Engineer: The target is a bacterial protein-tyrosine-phosphatase: MHLLFLCSQNKRRSLTAEKLFDGQNGHQARSAGTENNARIKLTPGLVGWADIIFCMEKKHVRRLKEKYSDIIADKTVICLNIPDDYSYMDDDLCELFESVVPEYL

The starting antibody Fv, numbered sequentially along each chain, is: VH: QVQLQQSGPRLVRPSQTLSLTCAISGDSISSQLIFWNWIRQSPSRGLEWLGYTYFLRNWRNDYAVSVKSRITVNPDTSRNQFTLQLNSVTPEDTALYYCARYQYFFALDYWGQGTLVTVSS VL: QSALTQPASVSGSPGQSITISCTGTSSDVVHDHSVSWYQQHPDKAPKVLLYYKGKRSSGVSSRFSGSKSGNTASLTISGLQAEDQADYHCSSRASRFTIVFGGGTKLTVL

Modelled complex:
Amino acid sequence: MHLLFLCSQNKRRSLTAEKLFDGQNGHQARSAGTENNARIKLTPGLVGWADIIFCMEKKHVRRLKEKYSDIIADKTVICLNIPDDYSYMDDDLCELFESVVPEYL
Amino acid sequence: QVQLQQSGPRLVRPSQTLSLTCAISGDSISSQLIFWNWIRQSPSRGLEWLGYTYFLRNWRNDYAVSVKSRITVNPDTSRNQFTLQLNSVTPEDTALYYCARYQYFFALDYWGQGTLVTVSS
Amino acid sequence: QSALTQPASVSGSPGQSITISCTGTSSDVVHDHSVSWYQQHPDKAPKVLLYYKGKRSSGVSSRFSGSKSGNTASLTISGLQAEDQADYHCSSRASRFTIVFGGGTKLTVL
């Protein structure tokens, strides 16, 4: 499956999830940010590529729907409600992703 | 602005079931990885976590060992609320009961107003 | 018999700094994740002060800070004020998602 992880800046939460799941169990993972100054800004190409889109917060889901409603109509969008309080590759954050993301695969 | 509003009877007789309700505004009870907790407080025991319900693809629960045989926490998605049922109460269950929201590994960030429940003949 | 031990009471004078400890009775309790701290005034619900690695909740004064050393977490209140007189509770993770509380500490401001 193609997994896309979204947060605001793509420096911590979503990038961590990409690193954890890319190439695992036959899945491919990518990540992006919803904000203009994100590390990798979300594009229509990334949205189209994804089978499942994991958003960290409700505001990311709203942004996705505002800009890409046509593309995401046939895609699974999950809001994980993971706040912006973790460093990149934080052990607690990794434990959370590894216990949660597989439930949807 | 998440708000938790509690309701339920304040006096319960021994051997009966204590039932409390916590209504949620400003959030959805079905939000992934948001834990909807019951906690009680008494002079002798301080704050005591009782249990929660949460949604992760399916509804799930965990309960404190001390009450596990008597407790049920249920979501009500249509009313955006959750309930505590504590069976076979004794005077030792007399306490101030709180509902509270927990976000994974963080904190109990929103609390209900509290309900003092007295268990007495 | 709480898994987290706090002193029953602490006191200080206005302007002083005070520290409240929270020690795990099992080494696994405090080291698994960050300890959280709550302030509770009489007849009020607890209010979160600090969480996750000493991060302050929104609107909490920088006079409140947290630290951890080994199996002990500490809440420090600097520049003590009369309004800081309250009960203080620590909490930590007991298992993956479950919570345990300390016994609570009554802070008196003299």

Analyst: Every structure and binding outcome here is a computed prediction, not a measurement.

Engineer: The first step is VH R60G, at an arginine that forms a salt bridge with target Glu103. What happens?

Analyst: Predicted affinity falls sharply, and no reliable pose emerges. Glycine has no side chain to pair with the glutamate, so the lost bridge is a likely cause.

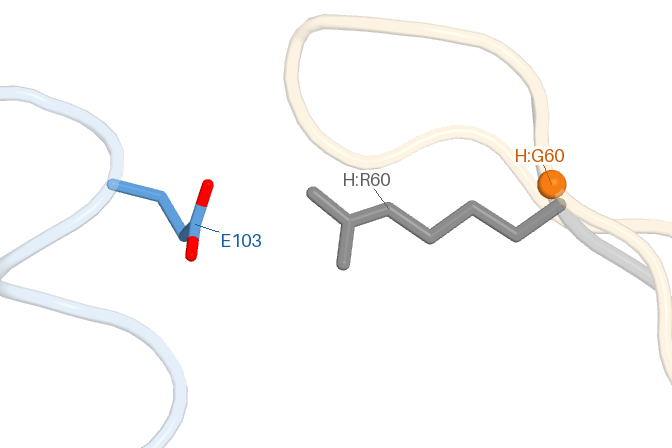
VH R60G is shown near target Glu103, with the old side chain gray, the new residue orange and the target blue. Each close-up shows one of several predicted models, with close polar atoms joined by dashes; the description keeps to bonds found in a majority of the models.

Engineer: Back on the starting design, what about VH Y104K? That tyrosine rests against target Leu96.

Analyst: It underperforms badly in silico, again without a dependable pose. A charged lysine is probably a poor replacement for a ring lying against a hydrophobic leucine.

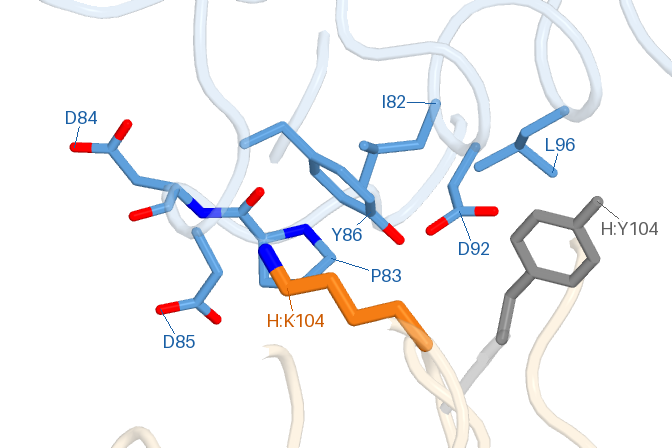
VH Y104K, laid onto the earlier pose, appears with target Ile82 through Tyr86, Asp92 and Leu96.

Engineer: And VL H33N, where the histidine lies against target Asp92?

Analyst: Predicted affinity rises steeply, making this the best design so far. VL Asn33 hydrogen-bonds to Asp92, as VL Tyr52 now does, and VH Arg57 gains a backbone hydrogen bond with target Tyr104. The smaller amide may suit the carboxylate while letting nearby loops settle.

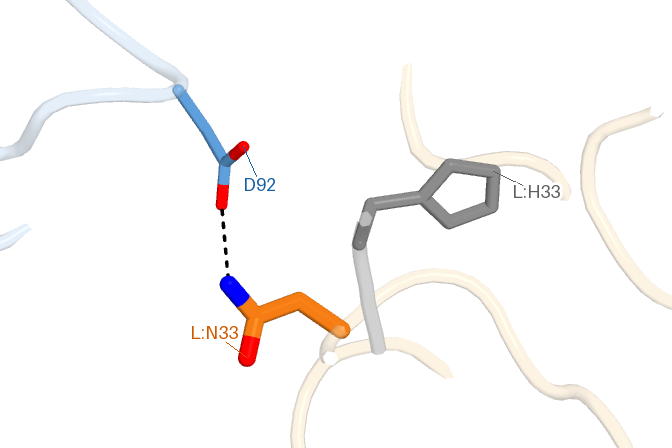
VL H33N is shown beside target Asp92.

Engineer: Keeping that, the next step combines VH Y104F, VL K55A and VL R96T. The tyrosine contacts target Leu96, the lysine contacts target Asp85, and the arginine grazes target Ser99.

Analyst: Predicted affinity decreases. VL Thr96 hydrogen-bonds to target Glu95, but VH Phe104 and VL Ala55 make no lasting contact. Removing a positive charge beside Asp85 may hurt, though the substitutions aren't separated here.

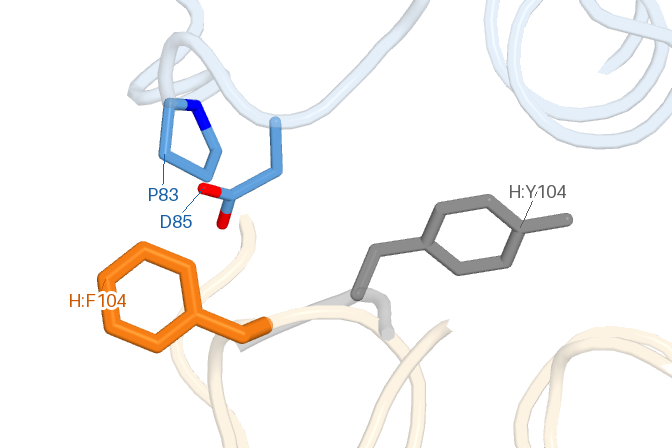
VH Y104F appears near target Pro83 and Asp85, with the old binder laid onto the new pose.

Engineer: What about VH S31D with VH F106R? The serine hydrogen-bonds to target Lys58, and the phenylalanine currently has no stable contact.

Analyst: The pair outperforms the best design so far in silico, and both carry forward. VH Asp31 forms a salt bridge with Lys58, while VH Arg106 lies against target Pro83 and bridges to target Asp85. Each supplies a complementary charge, so either or both could explain the gain.

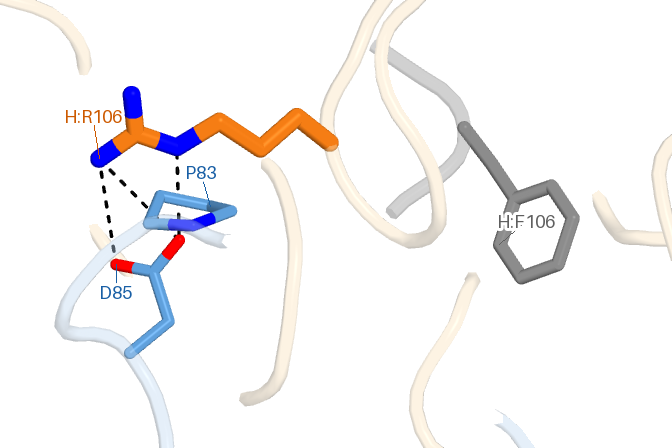
VH F106R is shown with target Pro83 and Asp85.

Engineer: Then VH R106Y replaces that arginine, with its Pro83 contact and Asp85 salt bridge. How does it fare?

Analyst: Predicted affinity falls, so arginine stays. Tyrosine touches both target residues but cannot form the salt bridge, suggesting that charge matters here beyond filling space.

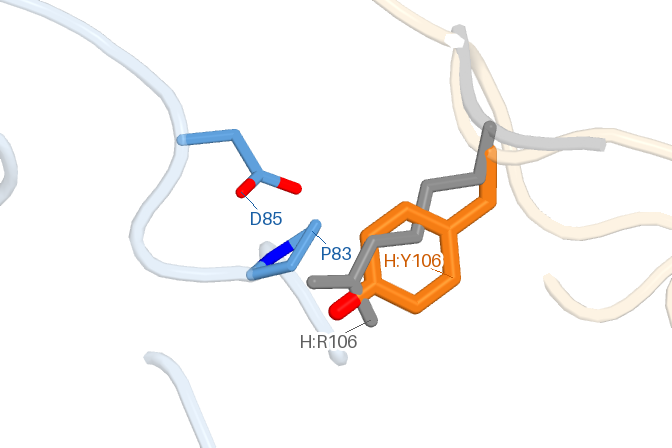
VH R106Y is drawn beside target Pro83 and Asp85.

Engineer: Next come I34L, R60K and Q103L, all in VH. Ile34 brushes target Asn81, Arg60 pairs with target Glu103, and Gln103 hydrogen-bonds to the Asn81 backbone and touches target Pro83.

Analyst: There is a large decrease in predicted affinity. VH Lys60 keeps the salt bridge, but VH Leu34 has no steady contact and VH Leu103 retains only Pro83. Leucine's side chain cannot hydrogen-bond, so the missing link to Asn81 is a plausible cause.

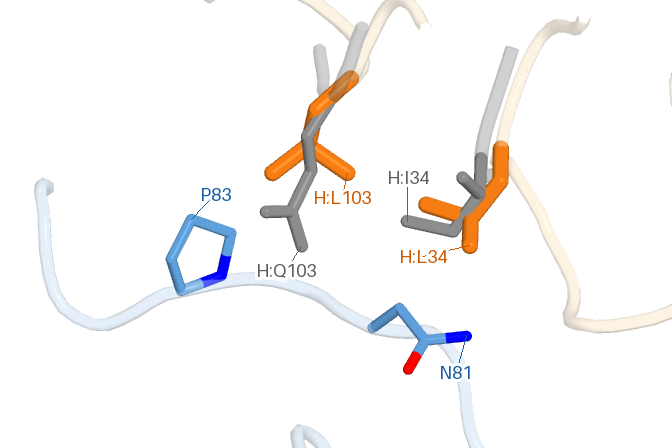
VH Q103L and I34L appear with target Asn81 and Pro83.

Engineer: What of VH L56D with VL R96S? The leucine nestles against target Val100, Glu103 and Tyr104, and the arginine against target Ser99.

Analyst: This variant underperforms severely in silico and yields no trustworthy pose. I suspect the aspartate, which puts negative charge on a largely hydrophobic patch beside a glutamate, but the serine may contribute.

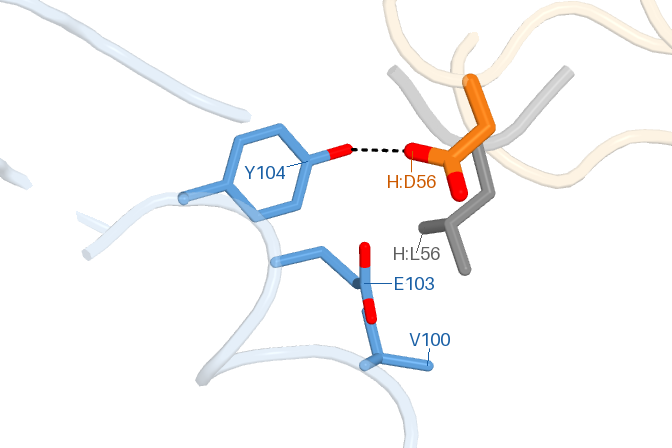
VH L56D is shown with target Val100, Glu103 and Tyr104.

Engineer: Now VH Y104F joins VL K53Y and VL R93N. The tyrosine touches target Leu96, while the lysine and arginine form salt bridges with target Asp90 and Glu95, respectively.

Analyst: Predicted affinity falls a long way. VH Phe104 still meets Leu96, but VL Tyr53 only skims target Asp92 and VL Asn93 has no stable partner. Hydrogen bonds to target Asp92 and Tyr104 also disappear. The lost salt bridges probably matter, and new contacts from VH Phe105 and VL Arg96 don't compensate.

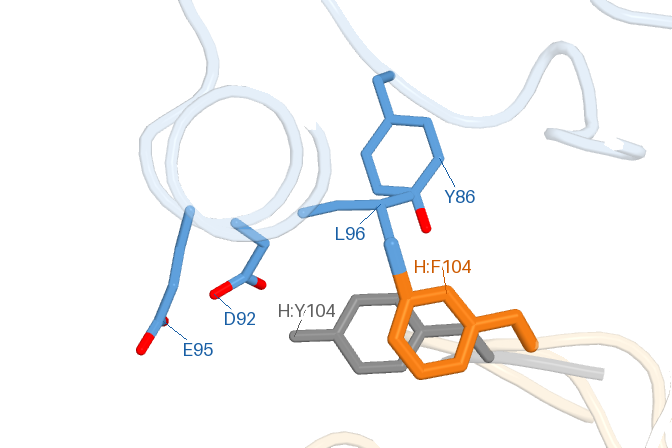
VH Y104F is drawn among target Tyr86, Asp92, Glu95 and Leu96.

Engineer: And VH Y104F alone, at that same Leu96 contact?

Analyst: Predicted affinity is essentially unchanged, and tyrosine stays. Phenylalanine keeps the contact, and VH Phe105 picks up target Tyr86. The hydroxyl looks dispensable, which points to the VL substitutions in both earlier combinations containing Y104F.

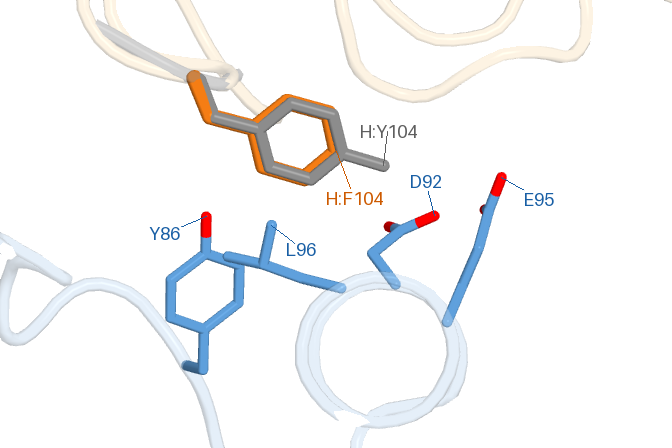
VH Y104F alone appears with target Tyr86, Asp92, Glu95 and Leu96.

Engineer: The next step has VH Q32I, VH F105P and VL F97Y. The glutamine touches target Cys79, hydrogen-bonds to target Tyr104 and has a backbone hydrogen bond with target Asn81. VH Phe105 contacts target Asp92, and VL Phe97 target Leu96.

Analyst: Predicted affinity increases greatly, and this becomes the best design so far. VH Ile32 keeps the backbone bond and fits against target Leu80 and Tyr104. VH Pro105 meets target Pro83 and Tyr86, while VL Tyr97 stays on Leu96. Better nonpolar packing may explain the gain, though no single substitution can be credited. It comes despite losing the VL Asn33 bond to Asp92 and the VL Arg93 bridge to target Glu95.

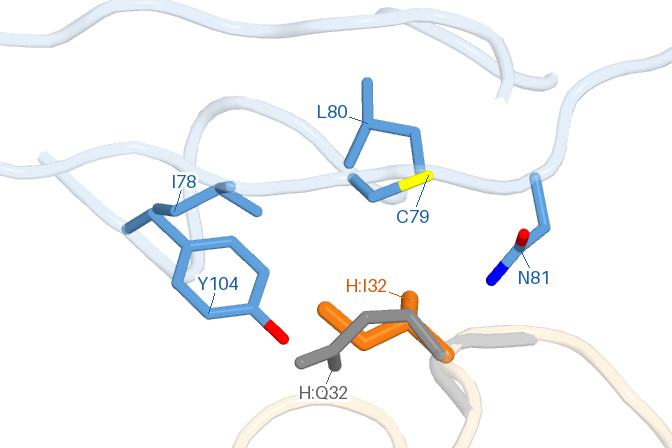
VH Q32I is shown with target Ile78 through Asn81 and Tyr104.

Engineer: From there, what do VH L56G and VL Y52G do? The leucine contacts target Val100, Glu103 and Tyr104. The tyrosine lies across target Asp85, Tyr86 and Asp92, hydrogen-bonding to Asp92.

Analyst: In silico, the pair underperforms by a wide margin. The pose shifts, leaving VH Gly56 with a backbone hydrogen bond to target Tyr104 and VL Gly52 scarcely reaching Asp92. Some contacts form elsewhere, but VH Gln103 and Pro105 leave target Pro83. Stripping both large side chains probably removes surfaces that seat the binder.

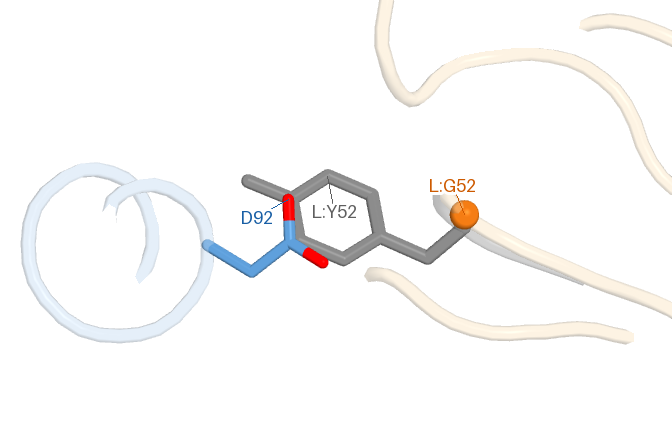
VL Y52G appears near target Asp92, with the old binder laid onto the new pose.

Engineer: How about VH I34L, VH Q103N and VL Y52F? The isoleucine grazes target Asn81, the glutamine bonds to that residue's backbone and touches target Pro83, and the tyrosine spans target Asp85, Tyr86 and Asp92.

Analyst: Predicted affinity decreases sharply. Neither VH Leu34 nor VH Asn103 holds a contact, and VL Phe52 keeps only Tyr86. Asparagine may be too short to reach the backbone, and phenylalanine lacks the hydroxyl that bonds to Asp92. Their shares of the loss are unknown.

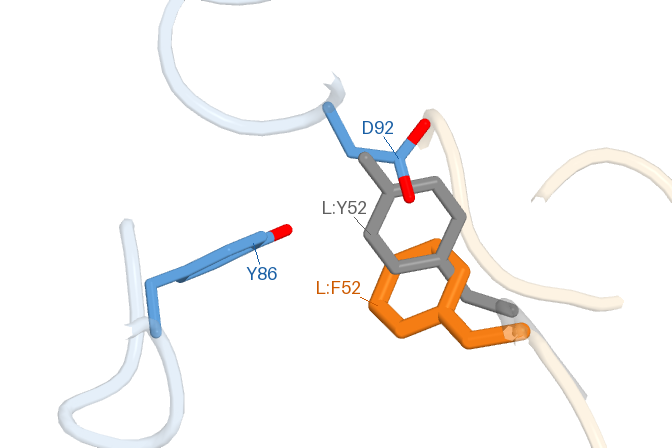
VL Y52F appears with target Tyr86 and Asp92, with the old binder laid onto the new pose.

Engineer: Next are VH R106H and VL R96T. The VH arginine touches target Pro83 and bridges to target Asp85, while the VL arginine now hydrogen-bonds to target Ser99.

Analyst: Together they underperform in silico. VH His106 keeps Pro83 but offers Asp85 a hydrogen bond in place of the salt bridge, and VL Thr96 has no settled contact. Histidine is mostly neutral, so this fits the preference for charge suggested by R106Y, although losing Ser99 may also count.

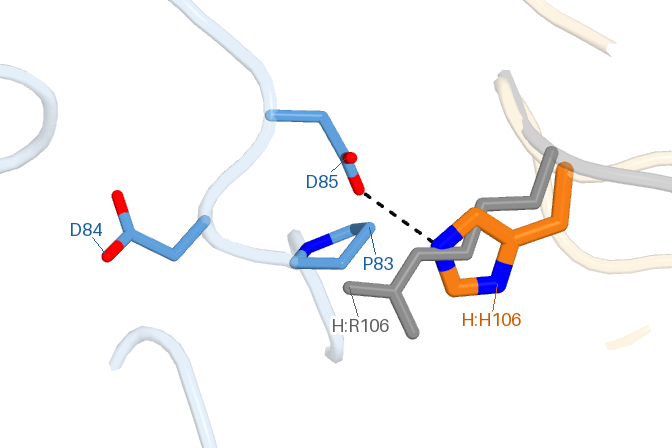
VH R106H is drawn with target Pro83, Asp84 and Asp85.

Engineer: What about VH D109Q, at an aspartate with no consistent target contact?

Analyst: Predicted affinity holds about level, so the substitution isn't kept. Glutamine makes no steady contact either. Elsewhere, contacts gained with target Asp85 and Asp92 may offset lost packing by VH Ile32.

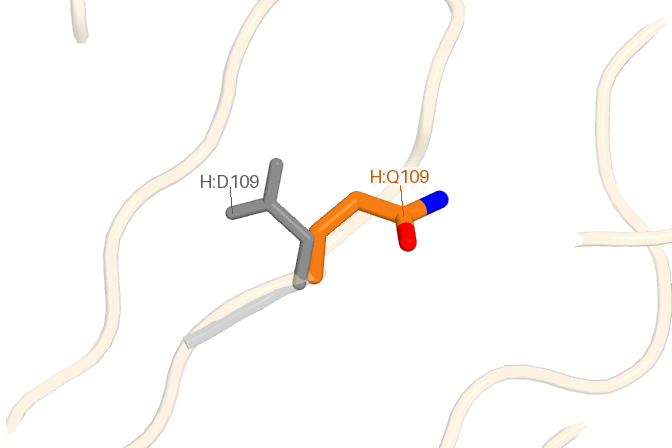
VH D109Q is shown with no target residue close enough to draw.

Engineer: And VH D31Y, VH R57K and VL K55R? The aspartate pairs with target Lys58. The arginine has backbone hydrogen bonds with target Glu103 and Tyr104, and the lysine bonds to both the backbone and carboxylate of target Asp85.

Analyst: There is little change in predicted affinity, and the best design so far stands. VH Tyr31 leans on Lys58, whose salt bridges to VH positions 27 and 31 vanish. VH Lys57 keeps the Tyr104 bond, and VL Arg55 preserves the Asp85 interactions. The basic residues seem interchangeable here, and the Lys58 bridges may be replaceable.

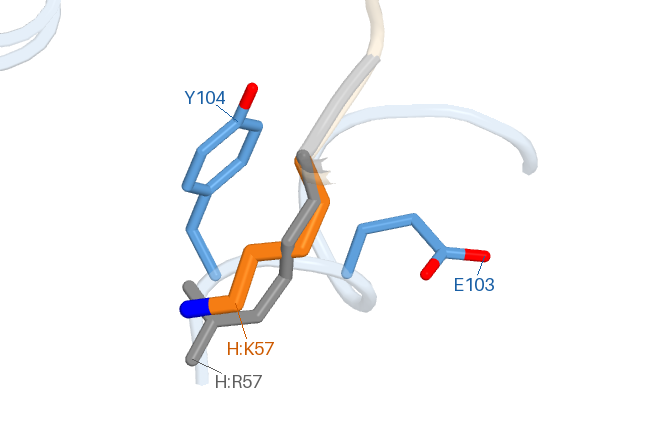
VH R57K is shown beside target Glu103 and Tyr104.

Engineer: What happens with L33V, I34T and R57H in VH? Leu33 touches target Val100, Ile34 brushes target Asn81, and Arg57 has those bonds to target Glu103 and Tyr104.

Analyst: Predicted affinity falls steeply. VH Val33 and Thr34 keep similar contacts, while VH His57 retains Tyr104 but loses Glu103. VH Gln103 also lets go of target Asn81 and Pro83, so the damage may be partly indirect. Every variant altering VH Ile34 loses that Asn81 hydrogen bond, but none isolates position 34.

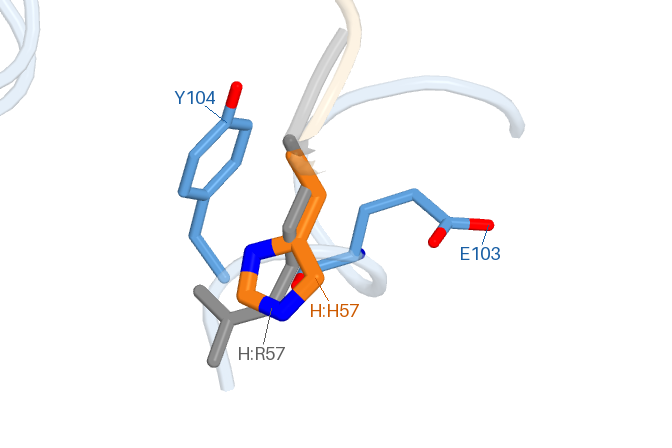
VH R57H is drawn beside target Glu103 and Tyr104.

Engineer: Which design comes out best overall?

Analyst: The one carrying VH S31D, Q32I, F105P and F106R with VL H33N and F97Y. It far outperforms the start in silico, with a confidently predicted interface: VH: QVQLQQSGPRLVRPSQTLSLTCAISGDSISDILIFWNWIRQSPSRGLEWLGYTYFLRNWRNDYAVSVKSRITVNPDTSRNQFTLQLNSVTPEDTALYYCARYQYPRALDYWGQGTLVTVSS VL: QSALTQPASVSGSPGQSITISCTGTSSDVVHDNSVSWYQQHPDKAPKVLLYYKGKRSSGVSSRFSGSKSGNTASLTISGLQAEDQADYHCSSRASRYTIVFGGGTKLTVL

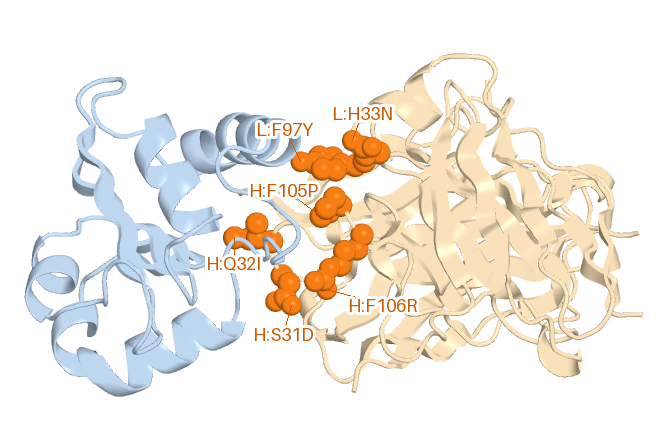
The whole final complex shows the target in pale blue, the binder in pale orange and side chains that differ from the start as orange spheres.

Engineer: So what does this target want from a binder?

Analyst: The predictions favor positive side chains facing its acidic surface: VH Arg60 at target Glu103, VH Arg106 and VL Lys55 at target Asp85, and VL Lys53 at target Asp90.

They also favor nonpolar packing, with VH Ile32, Leu33 and Leu56 around target Leu80, Val100 and Tyr104, and VH Pro105 against target Pro83 and Tyr86. Aromatic rings at VH 104 and VL 97 cover target Leu96. For hydrogen bonds, they favor the reach of VH Gln103 to the target's Asn81 backbone and VL Tyr52 at target Asp92, with asparagine over histidine nearby at VL 33.

They argue against glycine at contact positions, charge at VH 56 or 104, neutral replacements for those basic residues, and disturbing VH Ile34 or Gln103. The evidence is most direct at VH 60, 104 and 106 and VL 33, where substitutions stand alone; the rest is inferred from combinations.